The nanobody covers a mixed surface on its target, a bacterial MarR family protein: a largely nonpolar patch where helices meet a strand, bordered by strands and loops rich in arginine and lysine.

Target sequence: MSMTKLAGAKPSTAKVAGEESRTVASANWTFMTNHTHVLLSLYRQPDQRLRDVAVAVGITERMVQRVVAELVEANYLMITKQGRCNRYTVNANLQLRHPLEKHHKIGELLDLLSLDPGDDQA

Starting nanobody: EVKLVESGGGLVQPGGSLRLSCAASGSISNFDDIGWYRQTPGKQRDLVADIMSFGVTFYGDSVKGRFTISRDNTKNTVYLQMNSLKPEDTAVYYCYGEDKSDEEYWGQGTQVTVSS

Residues are numbered sequentially along each chain, not by an antibody scheme. All structures and outcomes here are computed predictions, not measurements.

At the start, the binder's CDR2 lays Met52, Phe54, Val56 and Phe58 over the nonpolar patch and the strand. Acidic side chains from all three CDRs pair with the target's Arg49, Arg51, Lys81 and Arg84. Each mutant is made from, and compared with, the best design so far, called the incumbent.

## Mutant 1: F54K/E98V

The model suggests that F54K/E98V leaves affinity far lower than before. The binder's Phe54 rests against target Leu50, Gln65, Val68 and Ala69, and its Glu98 pairs with target Arg49. The mutant cannot be placed reliably, so its contacts are unknown. A charge in a greasy site and a lost ion pair are both plausible causes.

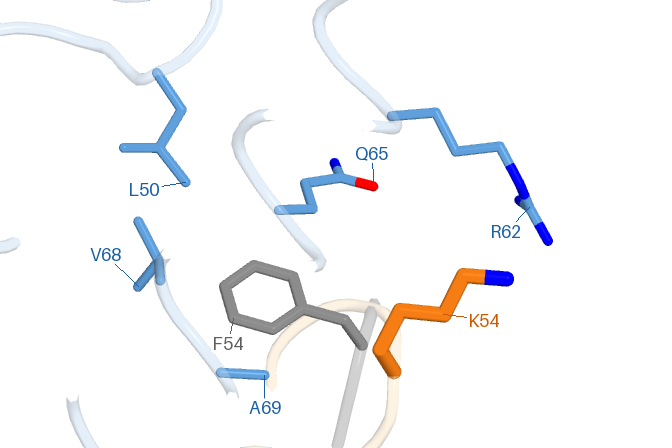
F54K, laid onto the earlier pose near target Leu50, Gln65, Val68 and Ala69, with the old side chain gray, the new one orange and target residues blue. In every panel, a dashed line is a polar contact in that particular model; the description keeps to bonds found in a majority of the models.

## Mutant 2: E98K/S101D

The predicted interaction with the target benefits from E98K/S101D. In CDR3, position 98 trades its salt bridge with target Arg49 for a hydrogen bond to the backbone of target Arg84. Ser101 had no steady partner, whereas Asp101 pairs with target Arg51. Either change could supply the gain, and both are carried forward.

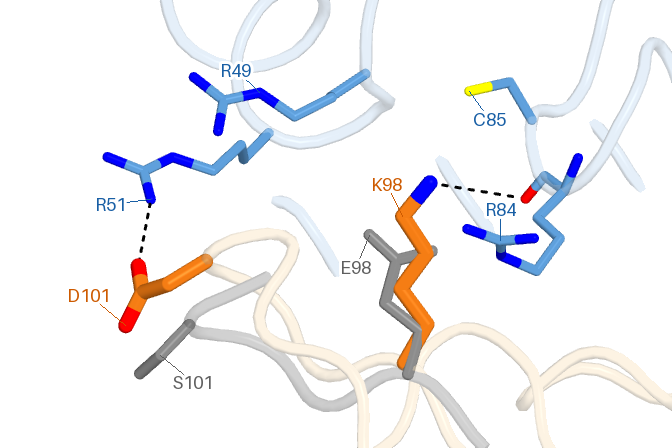
E98K/S101D with target Arg49, Arg51 and Arg84.

## Mutant 3: D50Y/F58L

Introducing D50Y/F58L sharply lowers predicted affinity. Tyr50 leans on target Lys81 and hydrogen-bonds to target Asn86, but cannot reproduce the salt bridge from Asp50 to that lysine. Leu58 touches target Ile79 and Thr80 without reaching Lys81 as phenylalanine did. The binder's Asp33 and Met52 also lose Asn86, suggesting that the disturbance spreads.

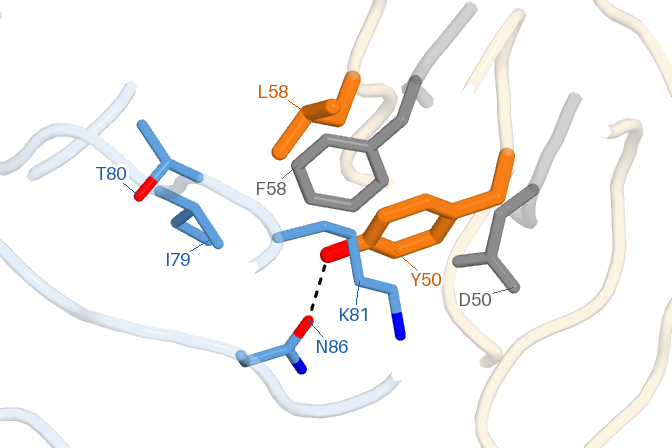
D50Y/F58L with target Ile79, Thr80, Lys81 and Asn86.

## Mutant 4: E104M

The E104M variant's affinity is estimated to be far below the incumbent's. Glu104 in CDR3 lies against target Arg84 and forms a salt bridge with it; methionine only grazes it. The binder's Tyr37, Tyr96 and Trp106 lose that arginine too. This single mutation suggests that the carboxylate holds Arg84 in place among the aromatic rings.

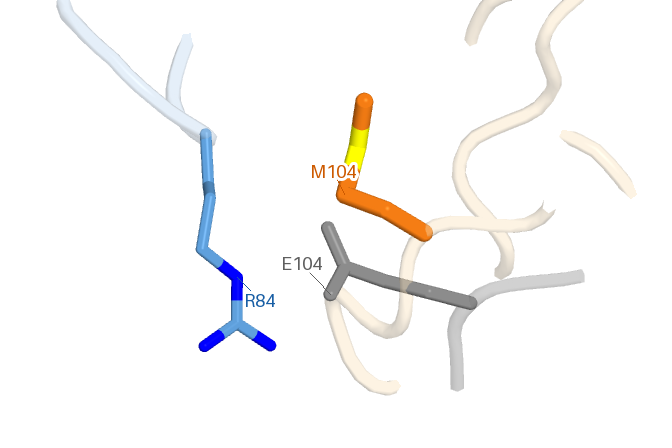
E104M with target Arg84.

## Mutant 5: F58N/K100E

Once F58N/K100E is introduced, the nanobody is expected to bind more weakly. Asn58 replaces the ring's broad contact along target Ile79, Thr80 and Lys81 with a hydrogen bond to the Ile79 backbone. Glu100 keeps a backbone hydrogen bond with target Arg51 but loses the salt bridge that Lys100 makes to target Glu61 in the incumbent. Their separate costs are unknown.

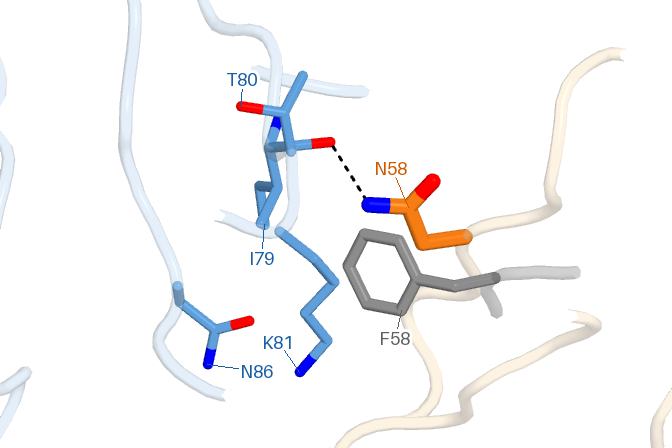
F58N with target Ile79, Thr80 and Lys81.

## Mutant 6: F54Y/Y96V

The computed outcome of F54Y/Y96V is a large loss, with no dependable binding geometry. Tyrosine adds a hydroxyl where Phe54 meets target Leu50, Val68 and Ile79, while valine removes the ring that Tyr96 sets against target Arg84. Either a buried polar group or a less supported arginine could be responsible.

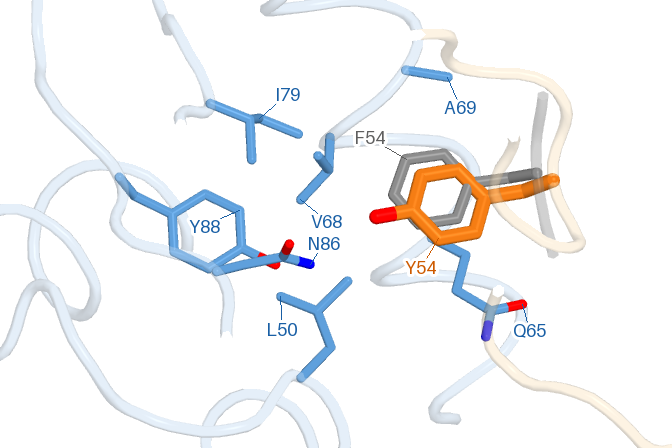
F54Y with target Leu50, Gln65, Val68 and Ile79.

## Mutant 7: D33E/S53H

According to the model, D33E/S53H leaves affinity much lower, and the complex becomes uncertain. In the incumbent, Asp33 of CDR1 bonds to target Lys81 and Asn86, and Ser53 of CDR2 hydrogen-bonds to target Gln65. Both replacements are larger and may not suit these short-range polar contacts, even though glutamate preserves the charge.

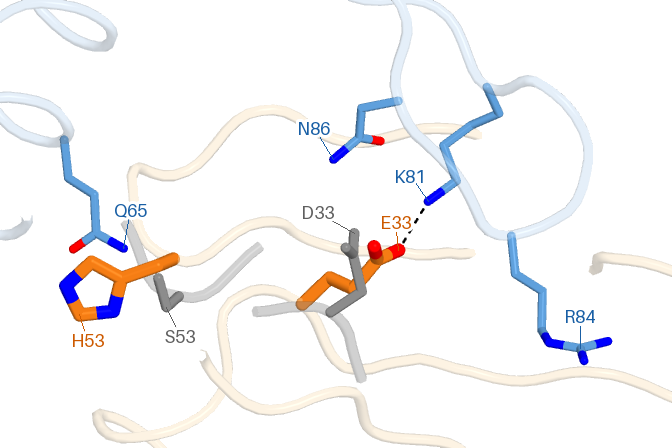
D33E/S53H with target Gln65, Lys81 and Asn86.

## Mutant 8: F54R/D99S

The modelled interaction suffers badly with F54R/D99S, and no trustworthy arrangement emerges. The binder's Asp99 has no steady target contact to lose, so suspicion falls on bringing arginine into the nonpolar site of Phe54. An effect of Ser99 on the shape of CDR3 remains possible.

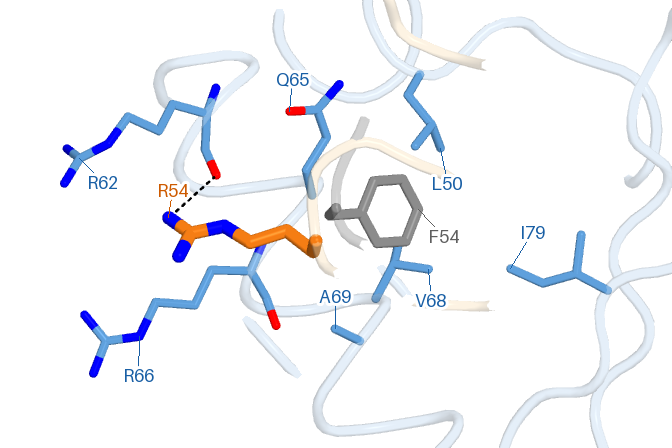
F54R with target Leu50, Arg62, Gln65, Arg66 and Val68.

## Mutant 9: F54K/K100R

Introducing F54K/K100R greatly lowers predicted affinity, again leaving the binder's position unresolved. Arginine at 100 retains the charge that pairs with target Glu61. Lysine at 54 is the more drastic change, and probably pays for shedding water beside target Leu50 and Val68.

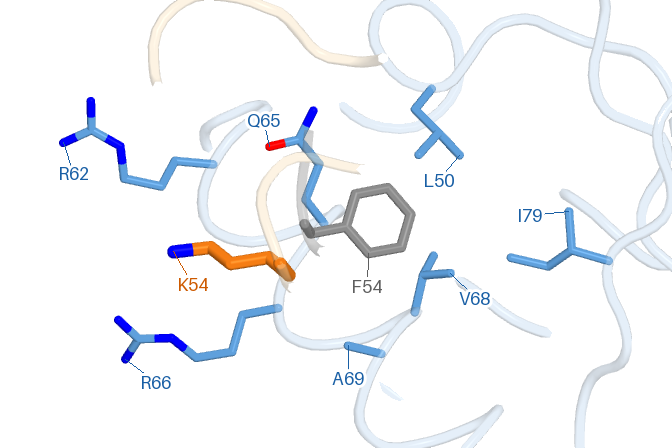
F54K with target Leu50, Arg62, Gln65, Arg66 and Val68.

## Mutant 10: K100S

The affinity of K100S is estimated to exceed the incumbent's. Serine gives up the salt bridge to target Glu61 and hydrogen-bonds to target Arg51, which lysine bonded through the backbone. Elsewhere, the binder's Asp50 and Asp102 settle against target Lys81 and Arg49, respectively. The Glu61 pairing is evidently dispensable, and the gain may come from this local adjustment. Ser100 is carried forward.

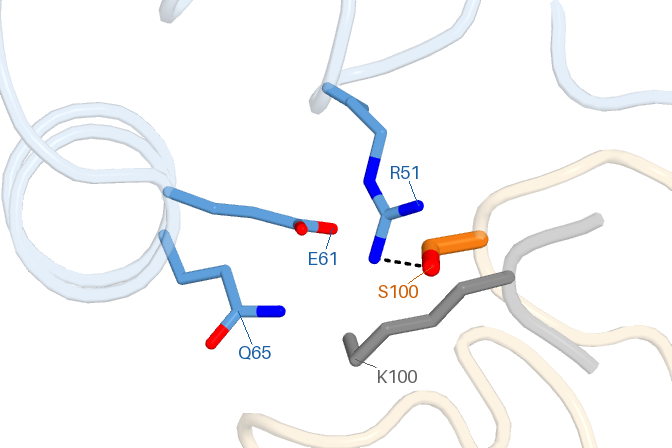
K100S with target Arg51 and Glu61.

## Mutant 11: F54K/S100Y

With F54K/S100Y, the nanobody is predicted to become a far weaker binder, with no credible placement. Bulky tyrosine may disrupt the hydrogen bond from Ser100 to target Arg51. However, F54K has now given this result with three different partners, which points to the lysine being unsuited to the nonpolar patch.

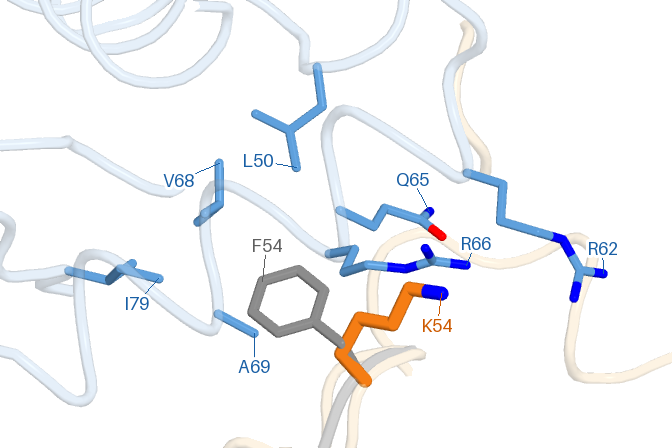
F54K, laid onto the earlier pose near target Leu50, Gln65, Val68 and Ile79.

## Mutant 12: F54M/S100R

The predicted outcome of F54M/S100R is an improvement. Met54 keeps target Gln65, Val68 and Ala69 but lets go of Leu50 and Ile79, while the binder's Ser53 and Val56 gain contact with Gln65 and Ile79, respectively. A flexible, nonpolar side chain thus appears acceptable here. Arg100 restores the salt bridge to target Glu61 and lies against target Arg51 despite their like charges, as arginines can by stacking. Neither mutation can be credited alone, and both enter the incumbent.

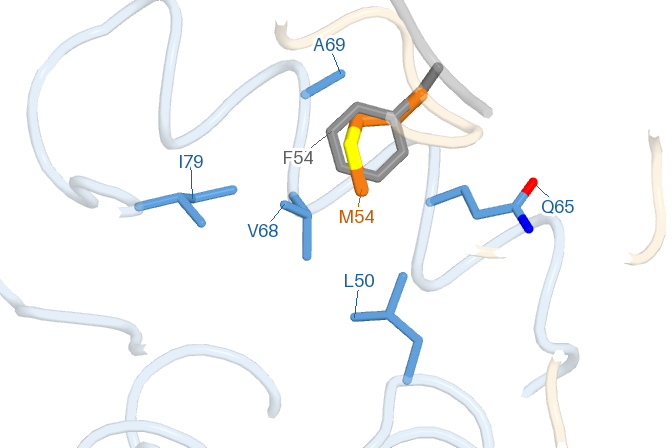
F54M with target Leu50, Gln65, Val68, Ala69 and Ile79.

## Mutant 13: F58L/Y96Q

The model suggests that F58L/Y96Q leaves affinity far lower. Leu58 retains the phenylalanine's partners, target Ile79, Thr80 and Lys81, but Gln96 scarcely reaches target Arg84. The binder's Asp101 also loses its salt bridge to target Arg51, although Asp102 gains one to Arg49. Removing the ring beside Arg84 is a likely cost, though leucine may contribute.

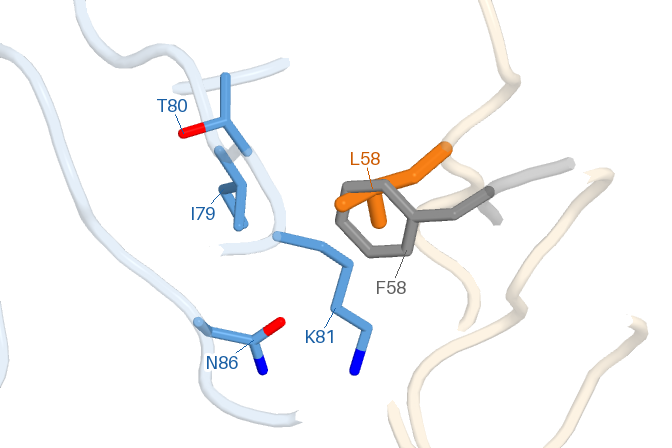
F58L with target Ile79, Thr80 and Lys81.

## Mutant 14: D50E/K98L

The computed interaction suffers heavily with D50E/K98L. Glu50 still pairs with target Lys81 but no longer fits snugly against it. Leu98 cannot make the lysine's hydrogen bond to the target's Arg84 backbone and only brushes Arg49. New salt bridges from the binder's Asp32 and Asp102 to Arg49 apparently fail to compensate.

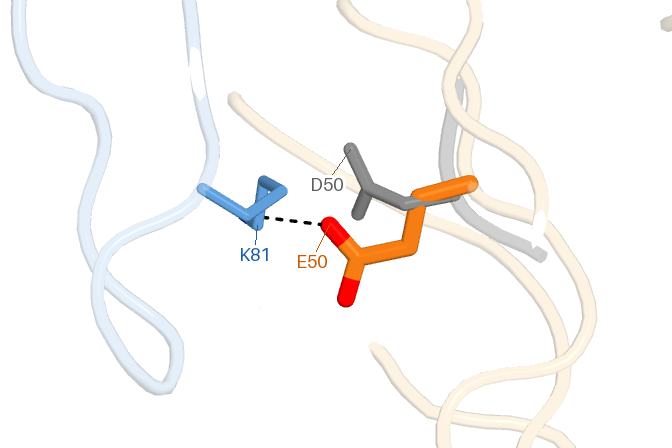
D50E with target Lys81.

## Mutant 15: S53G/D101N

Introducing S53G/D101N lowers expected affinity. Glycine loses the serine's hydrogen bond and close fit with target Gln65. Asn101 reduces the salt bridge with target Arg51 to a neutral hydrogen bond, and the backbone hydrogen bond with target Arg49 disappears. Both changes plausibly loosen the interface.

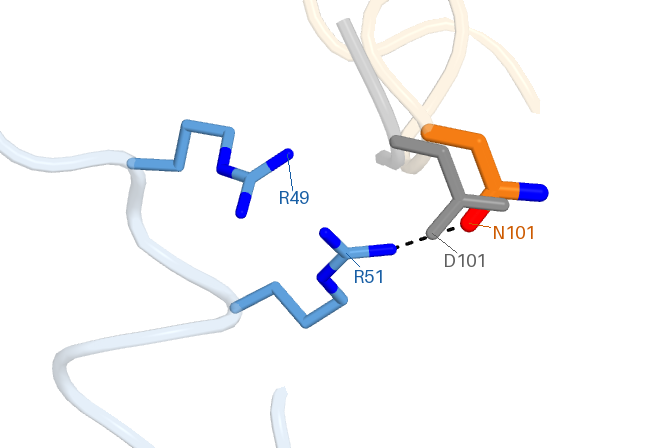
D101N with target Arg49 and Arg51.

## Mutant 16: D102Y/E104D

The D102Y/E104D variant's affinity is estimated to be close to the incumbent's, which stays in place. Tyr102 keeps contact with target Arg49 and adds Cys85. The shorter Asp104 loses its close fit with target Arg84 but preserves the salt bridge, while the binder's Lys98 swaps its hydrogen bond there for simple contact. The contrast with E104M suggests that charge matters more than length at 104, though gains and losses may cancel.

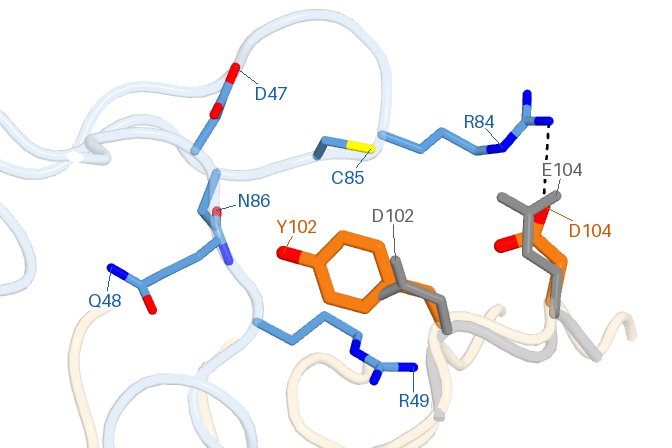
D102Y/E104D with target Arg49, Arg84 and Cys85.

## Mutant 17: Y96A/D101N

Once Y96A/D101N is introduced, predicted binding becomes far weaker. Alanine leaves little of the tyrosine's contact with target Arg84, and Asn101 holds neither target Arg49 nor Arg51 steadily. A new hydrogen bond from framework Tyr37 to Arg84 does not rescue it. The drop exceeds that of S53G/D101N, consistent with an important role for Tyr96.

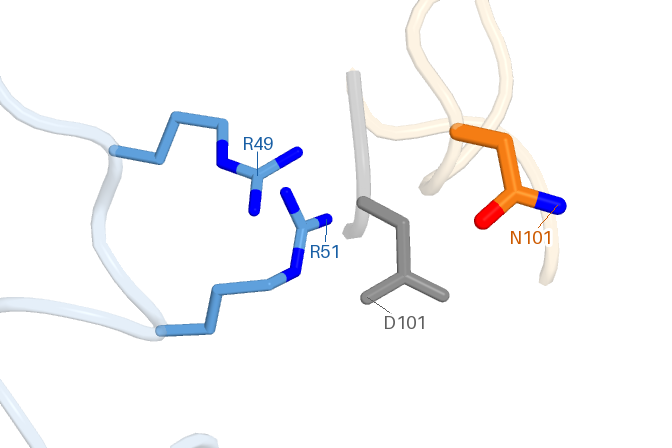
D101N with target Arg49 and Arg51.

## What this target wants

The best design is mutant 12, which carries F54M/E98K/K100R/S101D relative to the start. It is predicted to bind far better than the starting nanobody, with a confidently modelled interface.

Final nanobody: EVKLVESGGGLVQPGGSLRLSCAASGSISNFDDIGWYRQTPGKQRDLVADIMSMGVTFYGDSVKGRFTISRDNTKNTVYLQMNSLKPEDTAVYYCYGKDRDDEEYWGQGTQVTVSS

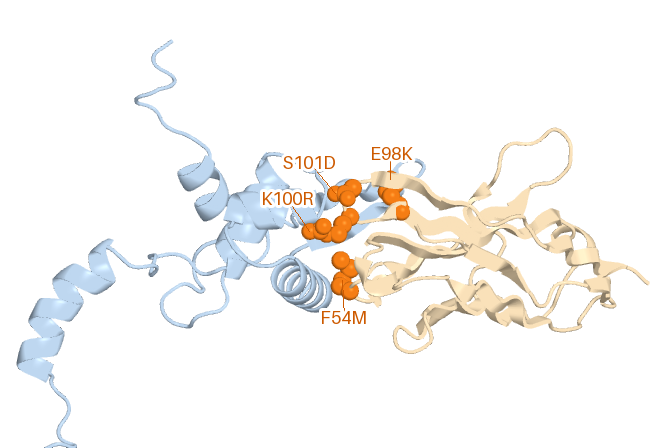
The final complex, with the target pale blue, the binder pale orange and the side chains that differ from the start as orange spheres.

The predictions favor an acid at binder position 104 to hold target Arg84, surrounded by Tyr37, Tyr96 and Trp106, with Lys98 reaching its backbone. Along the target's strands, they favor short acids at 33 and 50 for Lys81, Phe58 alongside, and Met52 and Val56 against Ile79. The helical patch around target Val68 and Ala69 suits methionine or phenylalanine at 54, with Ser53 bonding to Gln65. Near target Arg51, they favor aspartate at 101 and either serine or arginine at 100, while position 102 appears more permissive.

The predictions argue against neutralizing 104, the only loss traced to a single mutation. From paired mutations, they also discourage charged or polar groups at 54, removing the rings at 58 and 96, enlarging 33, 50 or 53, and neutralizing 101.